# Minibinder design against Alcaligenaceae arsenate reductase

The target is arsenate reductase from Alcaligenaceae.

Target sequence: MQISLYTLPNCEASKLTREAFLRAGIQFSERSAADQSPLEAPVVSTIVDRRIVAWRGHRADMIELLHALVSEGPVPAHGLSDLEEARHAVLTRHQALVQVEEHGAWPQSFLDECGDHALYRGSVVLDWLGY

Starting binder: GEEELEKLLEKAKEKLEEFSEDAPEIMEKLKEIAKKDPKIVKKLAAISKIPPEEAEAFFAQRIIPYVLLQ

Folding the sequences together gives this model.
């Protein structure tokens, strides 16, 4: 998994994200966000299961999930059979929305109530669905 | 010109489609950005020159963050 971290100098949020990546042992390539317009930093981006996983700003919650994803690997396309495993798994946004749709619920309602995030803990999705 | 930009976008889309199902959405955003920021043209031209095995890394590291900042 190739993870990119875009940063600016003298940016507290960029510093916090870099320090969290280093502390967790998440390998990444760091690039300057100075070439971007508008200037926002940090930006994290990668590709998981043929889908883009990305966010802006310092997101300790997303960093924790990214760490778990790197350590444990993505959920198989067919899913997990053990409910406890499913609750601890890390889902990409796309995987979460697929689960919502497969249970006959509205993806936009899930995003409105749980937030529009790059990654989700399986328990967030399962709790929202009523499991 | 505009015709040349469209050719660059099509080449980038073809490469992105090989490893991401988000390709149509990303290319739509890149098209809009390209109307406002000429720097994207250089990034798109570079895509045609990278080896296929490096395309995923290039998009994740050089293209996607650019799209997210818009």
């Amino acid at each position: 998994m190739q993870i990119s971290l875009y940063t600016l100098p003298n940016c507290e949020a960029s510093k916090l994200t870099r320090e969290a990546f280093l502390r967790a042992g998440i390998q990444f390539s760091e690039r300057s966000a100075a070439d971007q317009s508008p200037l926002e930093a940090p930006v994290v981006s990668t590709i998981v299961d043929r889908r883009i996983v990305a966010w802006r700003g310092h997101r300790a919650d997303m960093i924790e999930l990214l760490h778990a994803l790197v350590s444990e690997g993505p959920v198989p396309a067919h899913g997990l059979s053990d409910l406890e495993e499913a609750r601890h798994a890390v889902l990409t946004r796309h995987q979460a929305l697929v689960q919502v749709e497969e249970h006959g619920a509205w993806p936009q309602s899930f995003l409105d109530e749980c937030g529009d995030h790059a990654l989700y803990r399986g328990s967030v999705v399962l709790d929202w669905l009523g499991y | 010109g505009e015709e040349e930009l469209e050719k660059l976008l099509e080449k980038a889309k073809e490469k992105l489609e090989e490893f991401s199902e988000d390709a149509p959405e990303i290319m739509e955003k890149l098209k809009e950005i390209a109307k406002k920021d000429p720097k994207i043209v250089k990034k798109l031209a570079a895509i045609s020159k990278i080896p296929p095995e490096e395309a995923e890394a290039f998009f994740a590291q050089r293209i996607i963050p650019y799209v997210l900042l818009q």

All structures and binding effects described here are computed predictions, not measurements.

## The loop after helix 1 and the end of helix 4

The first variant combines S20->A, L68->E and Q70->F, and ranks worse than the starting binder, which remains the template for further edits. In the template, loop residue S20 hydrogen-bonds to the backbone of target R50, and terminal Q70 to that of target S37. L68, in helix 4, rests against target V43 and A54. The variant cannot be placed reliably, but losing polar side chains at the hydrogen bonds and putting a charge on a hydrophobic patch are plausible costs.

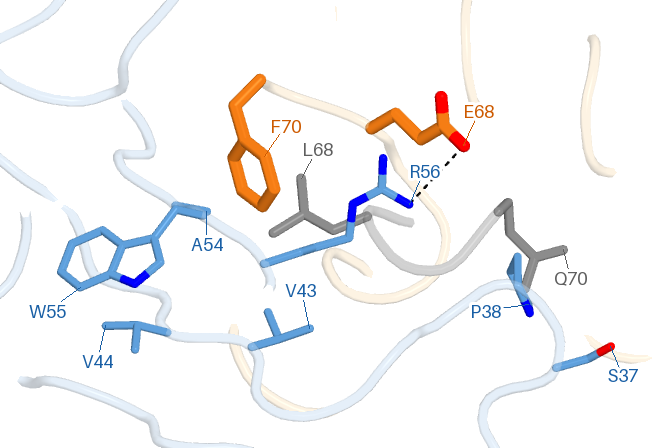
L68->E and Q70->F near target S37, V43 and A54, with old side chains gray, new ones orange and target residues blue. Each close-up shows one of several predicted models, with close polar atoms joined by dashes; the text goes by what most predictions agree on, which may be fewer bonds.

The loop edits S20->T and D22->F also underperform in silico. Binder D22 forms a salt bridge with target R51 and a hydrogen bond to the backbone of target I52. Phenylalanine's side chain can make neither, which may matter more than the conservative change to threonine, although the variant's binding mode is uncertain.

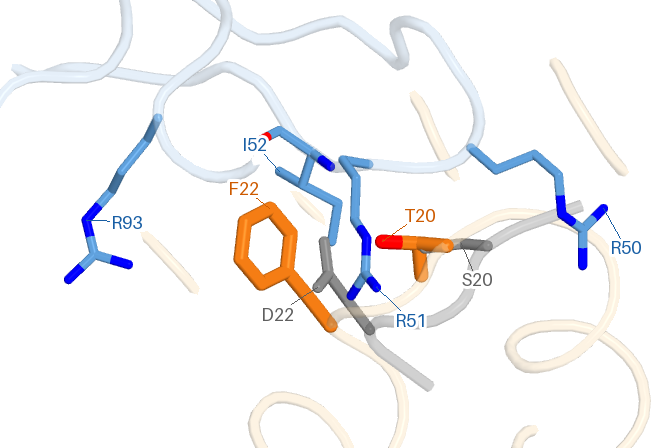
S20->T and D22->F, overlaid on the template's pose, near target R50, R51 and I52.

In helix 4, Y66->L with L68->D is predicted to impair binding. Binder Y66 leans on target Q36 in the template, and no dependable arrangement emerges for the variant. As in the first variant, an acid replaces the leucine facing target V43 and A54, a likely mismatch, though neither variant tests it alone.

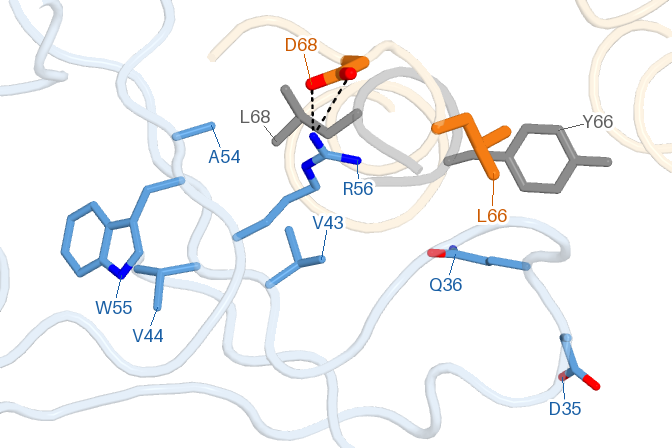
Y66->L and L68->D near target Q36, V43 and A54.

With S20->L and L69->S, the modelled interface improves greatly. Binder L20 trades serine's hydrogen bond for packing against target I47, R51 and I52. In helix 4, S69 gives up leucine's contacts with target Q36, E40 and V43 and only grazes L39 and R56. Binder E21 loses its salt bridge to target R51, and binder Q61 its backbone hydrogen bond to target Y6. Burying L20 between isoleucines seems the likeliest gain, though the edits are not separated. This variant becomes the template.

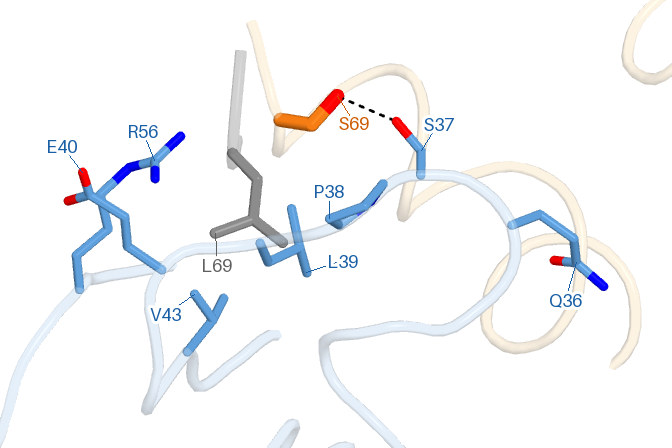
L69->S near target Q36, L39, E40 and V43.

## Helix 2 and the region facing target R50

L30->I, in helix 2, ranks better and is carried forward. Neither side chain makes lasting contact with the target, but binder S69 gains a backbone-to-backbone hydrogen bond with target E40. The effect is presumably indirect, perhaps a change in how the binder's helices settle together.

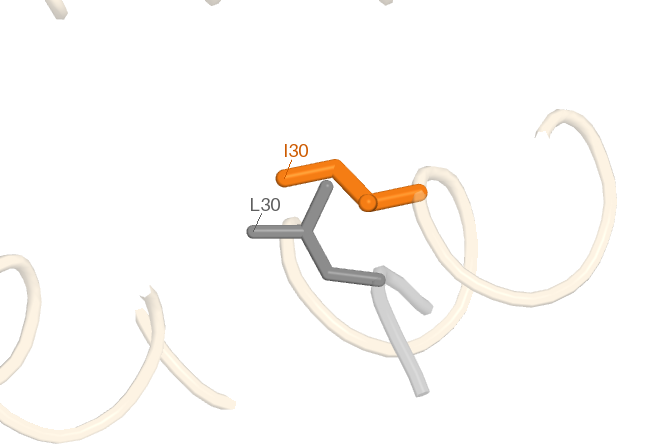
L30->I, with no target residue close enough to be drawn.

At the end of helix 1, F19->I is predicted to impair binding severely. The phenylalanine lies against target I47, whereas isoleucine only brushes I47 and R50. A new backbone hydrogen bond from binder E17 to target R50 does not compensate. Hydrophobicity alone appears insufficient here, and the ring's reach probably matters.

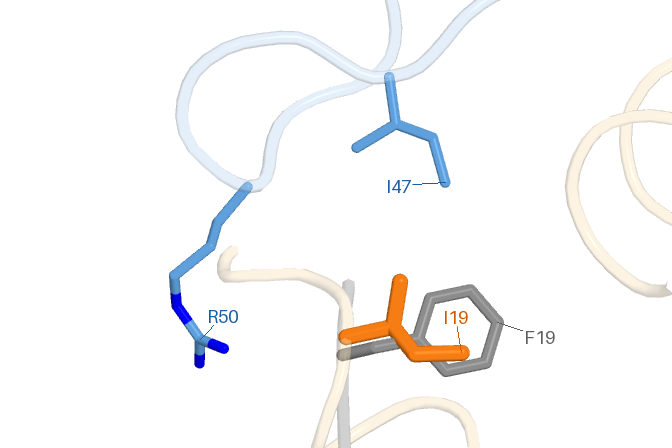
F19->I beside target I47 and R50.

E21->D leaves the ranking essentially unchanged, and the template keeps E21. Both acids at this loop position form a salt bridge and a backbone-to-backbone hydrogen bond with target R50, and both nestle against R50 and R51. The flexible arginine can probably accommodate either length.

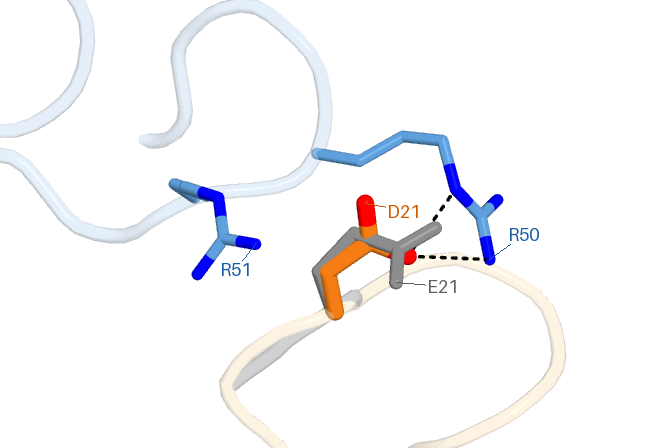
E21->D beside target R50 and R51.

## Helix 4 and the flanking contacts

A variant carrying G1->S, A57->E and Q70->V outperforms the template in silico and replaces it. Binder position 1 stays clear of the target. In helix 4, E57 reaches and hydrogen-bonds to target Q2, where alanine had no stable contact. At the C-terminus, V70 settles against target L39, which glutamine only skimmed. Either the polar pairing or the hydrophobic one could account for the gain.

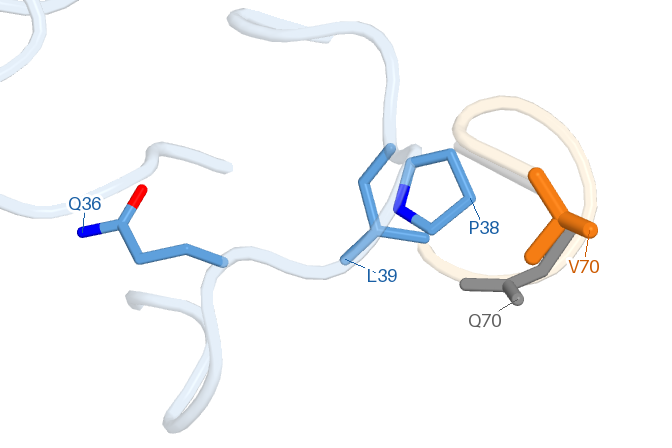
Q70->V near target Q36, P38 and L39.

The modelled interface deteriorates sharply with E57->K and L68->I, both in helix 4. Binder K57 still touches target Q2 but loses the hydrogen bond. I68 keeps leucine's contact with target V43 and adds A54 and a backbone hydrogen bond to R56. Elsewhere, binder L20 and I64 come away from target I52, and binder K39 loses its salt bridge to target D35. These losses may outweigh the local gains, but cannot be assigned to either edit.

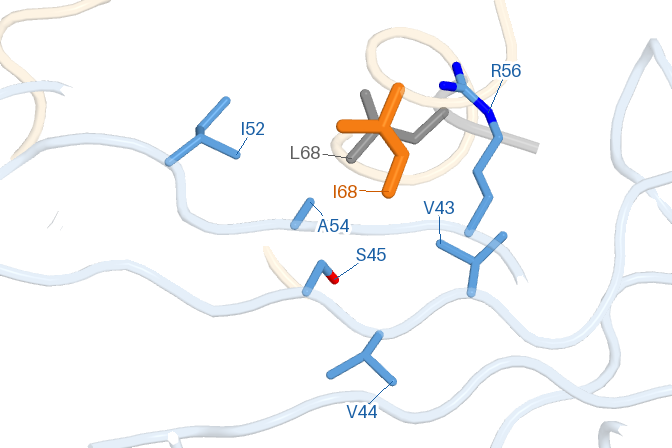
L68->I near target V43, I52, A54 and R56.

E17->L with S69->A ranks about level with the template and is not kept. Binder position 17, in helix 1, hardly reaches target R50 with either side chain. A69 preserves the contact with target Y6 and the backbone hydrogen bond to E40, suggesting that serine's hydroxyl is dispensable. Binder V70 gains a backbone hydrogen bond to target R56, while E57 loses its bond to target Q2.

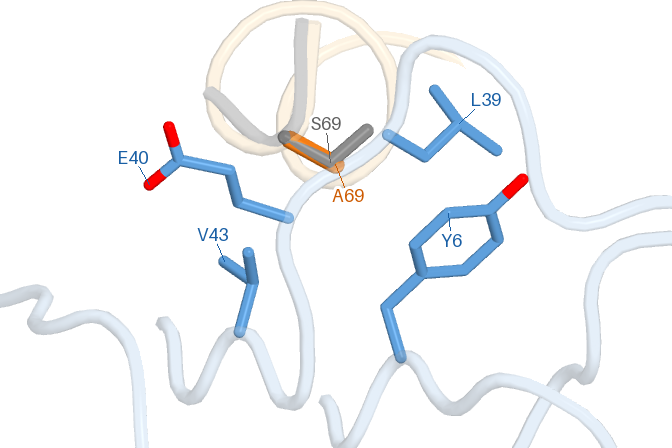
S69->A near target Y6, L39 and E40.

## Contacts around target I47, R31 and Y6

F19->V ranks far worse. Like isoleucine, valine at this helix 1 position makes only glancing contact with target I47 and R50. The links from binder K39 to target D35 and binder E57 to target Q2 also disappear. A second branched aliphatic residue falling short strengthens the inference that this site needs a larger side chain.

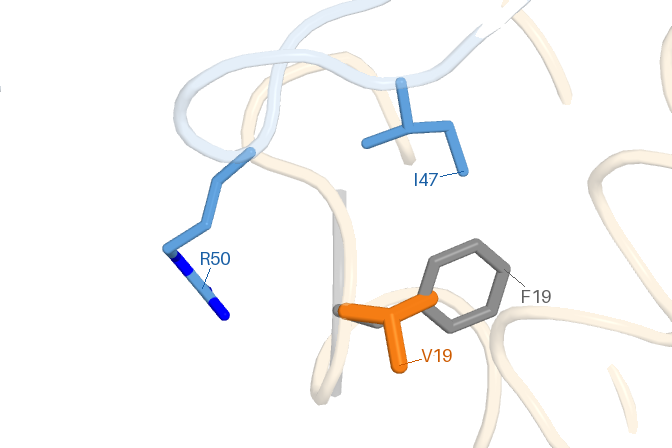
F19->V beside target I47 and R50.

Together, L20->A, E21->V and P65->N underperform by a wide margin in silico, and the complex cannot be modelled with confidence. The loop edits remove most of the side chain lying against target I47 and I52, along with the charge paired with target R50. In helix 4, a polar residue replaces the proline resting on target Y6. Any of these could contribute.

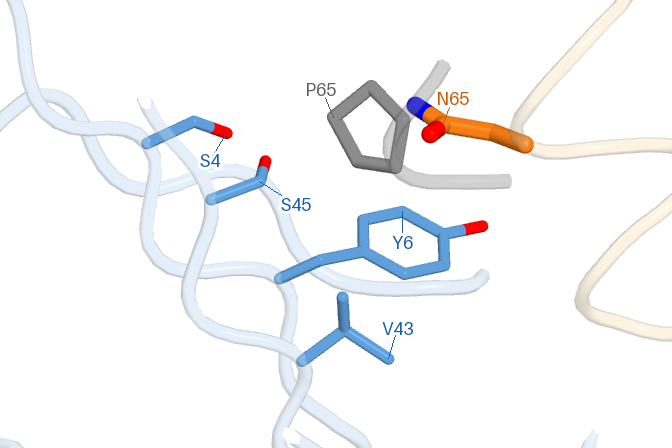
P65->N, overlaid on the template's pose, near target Y6, V43 and S45.

On its own, L20->H is predicted to impair binding heavily. Leucine fits against target I47, R51 and I52, while the histidine variant has no trustworthy placement. A polar, flat ring probably suits this largely hydrophobic site poorly. This single edit supports a central role for binder L20.

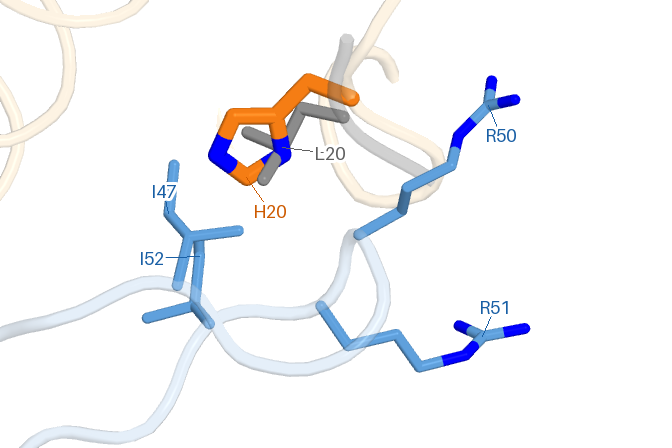
L20->H among target I47, R50, R51 and I52.

E21->L, R62->Y and P65->M rank much worse as a set, leaving the binding mode unresolved. In helix 4, tyrosine removes the like-charge pairing of binder R62 with target R31, and methionine replaces the compact proline beside target Y6. Loop residue L21 cannot form the salt bridge to target R50. The losses may outweigh any relief of repulsion.

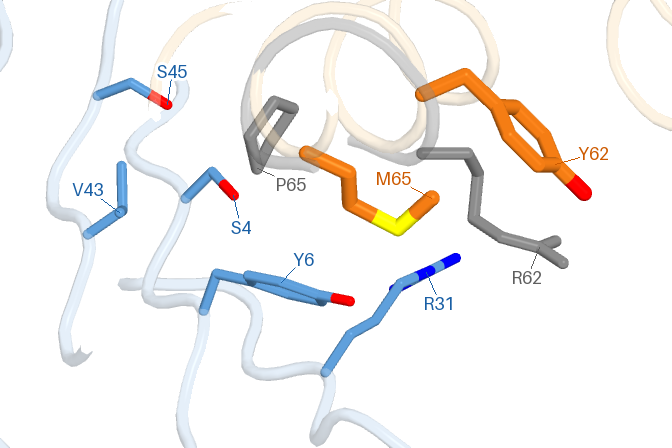
R62->Y and P65->M, overlaid on the template's pose, near target Y6 and R31.

When F19->I is paired with R62->D, the modelled interface deteriorates. Binder I19 again makes little contact with target I47, while D62 turns the repulsion with target R31 into a salt bridge. The drop is smaller than for F19->I alone, so the acid may offset some of the damage. However, the templates differ, and R62->D is never tested by itself.

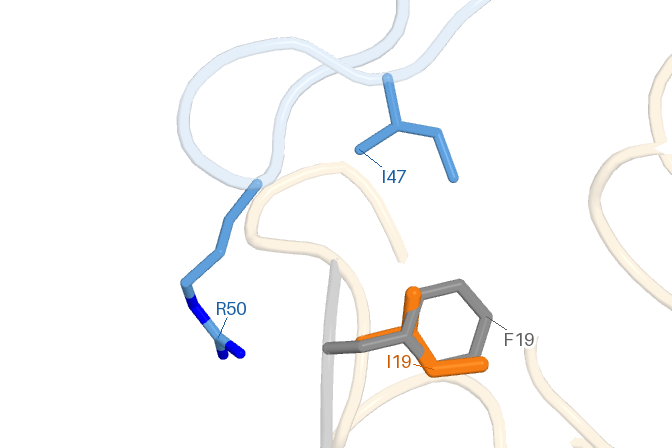
F19->I beside target I47 and R50.

The helix 4 edits R62->Q, Y66->W and L68->I underperform badly in silico. The binder shifts on the target: Q62 no longer holds against target R31, and W66 loses tyrosine's contact with target Y6. Binder S69 also leaves Y6, and the links to target D35 and Q2 break. I68 touches target V43 and A54, but added contacts seem not to repay the disruption. Both variants containing I68 fare poorly, though each carries other edits.

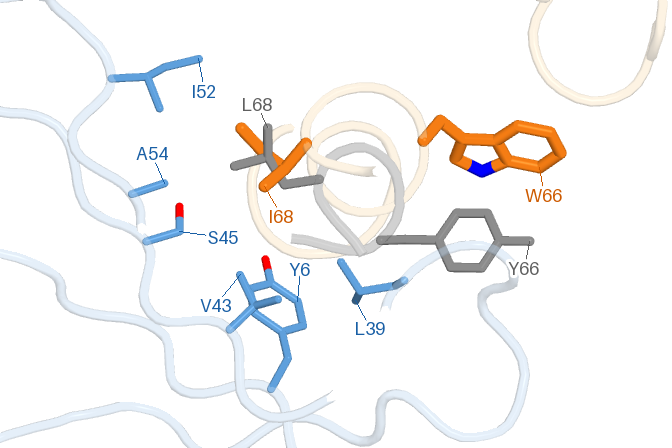
Y66->W and L68->I near target Y6, V43 and A54.

E18->W, D22->Y and Q61->E are predicted to impair binding greatly, and no reliable complex is obtained. In the template, binder E18 in helix 1 hydrogen-bonds to target R50 through its backbone, and Q61 in helix 4 touches target Q2. Loop residue D22 pairs with target R51. An aromatic at position 22 again accompanies a decline, possibly through loss of that salt bridge, but the other edits may share the cause.

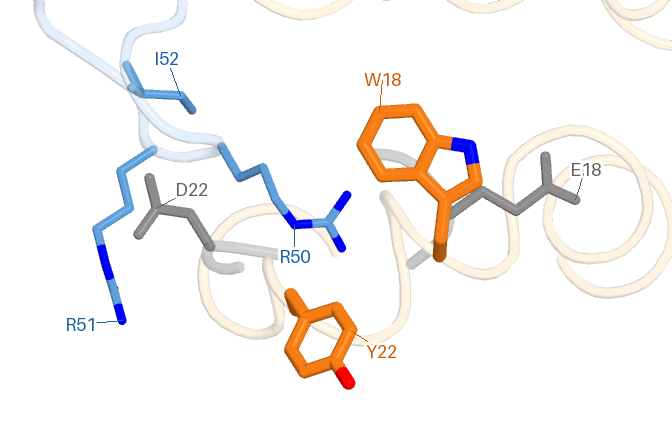
E18->W and D22->Y, overlaid on the template's pose, near target R50, R51 and I52.

## The complex as a whole

The best design carries G1->S, S20->L, L30->I, A57->E, L69->S and Q70->V. It ranks far better than the starting binder, and its interface is predicted with confidence.

Final binder: SEEELEKLLEKAKEKLEEFLEDAPEIMEKIKEIAKKDPKIVKKLAAISKIPPEEAEEFFAQRIIPYVLSV

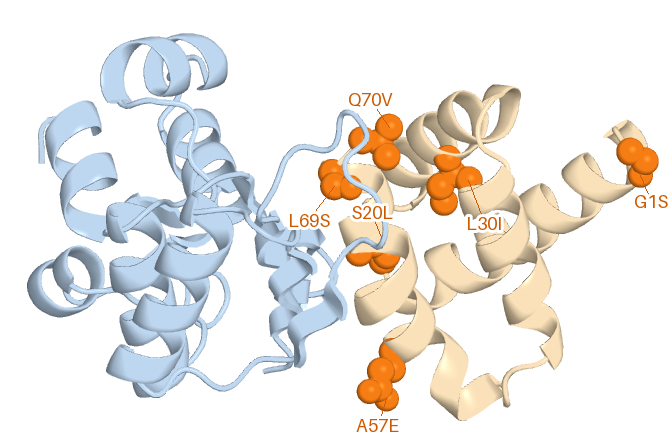
The final complex, with the target pale blue, the binder pale orange and side chains that differ from the start as orange spheres.

## What the target wants from a binder

The predictions favor hydrophobic packing around target I47 and I52, bordered by acids that meet target R50 and R51. The clearest requirements, backed by single edits, are at binder positions 19 and 20. Phenylalanine at 19 is strongly preferred to isoleucine or valine, and leucine at 20 to histidine. Position 21 accepts glutamate or aspartate, and D22 is worth keeping for its salt bridge. Variants that exchange either acid for a hydrophobic or aromatic residue rank worse, though always alongside other edits.

Along helix 4, the evidence comes from combined edits. It favors keeping P65 and Y66 against target Y6, L68 against target V43, and a small serine or alanine at 69, whose backbone bonds to target E40. E57 near target Q2 and V70 against target L39 are favored as part of one set. Acids or isoleucine at 68 are best avoided, while an acid at 62 facing target R31 remains an untested option on its own. Away from the interface, isoleucine at 30 is predicted to improve binding, apparently without touching the target.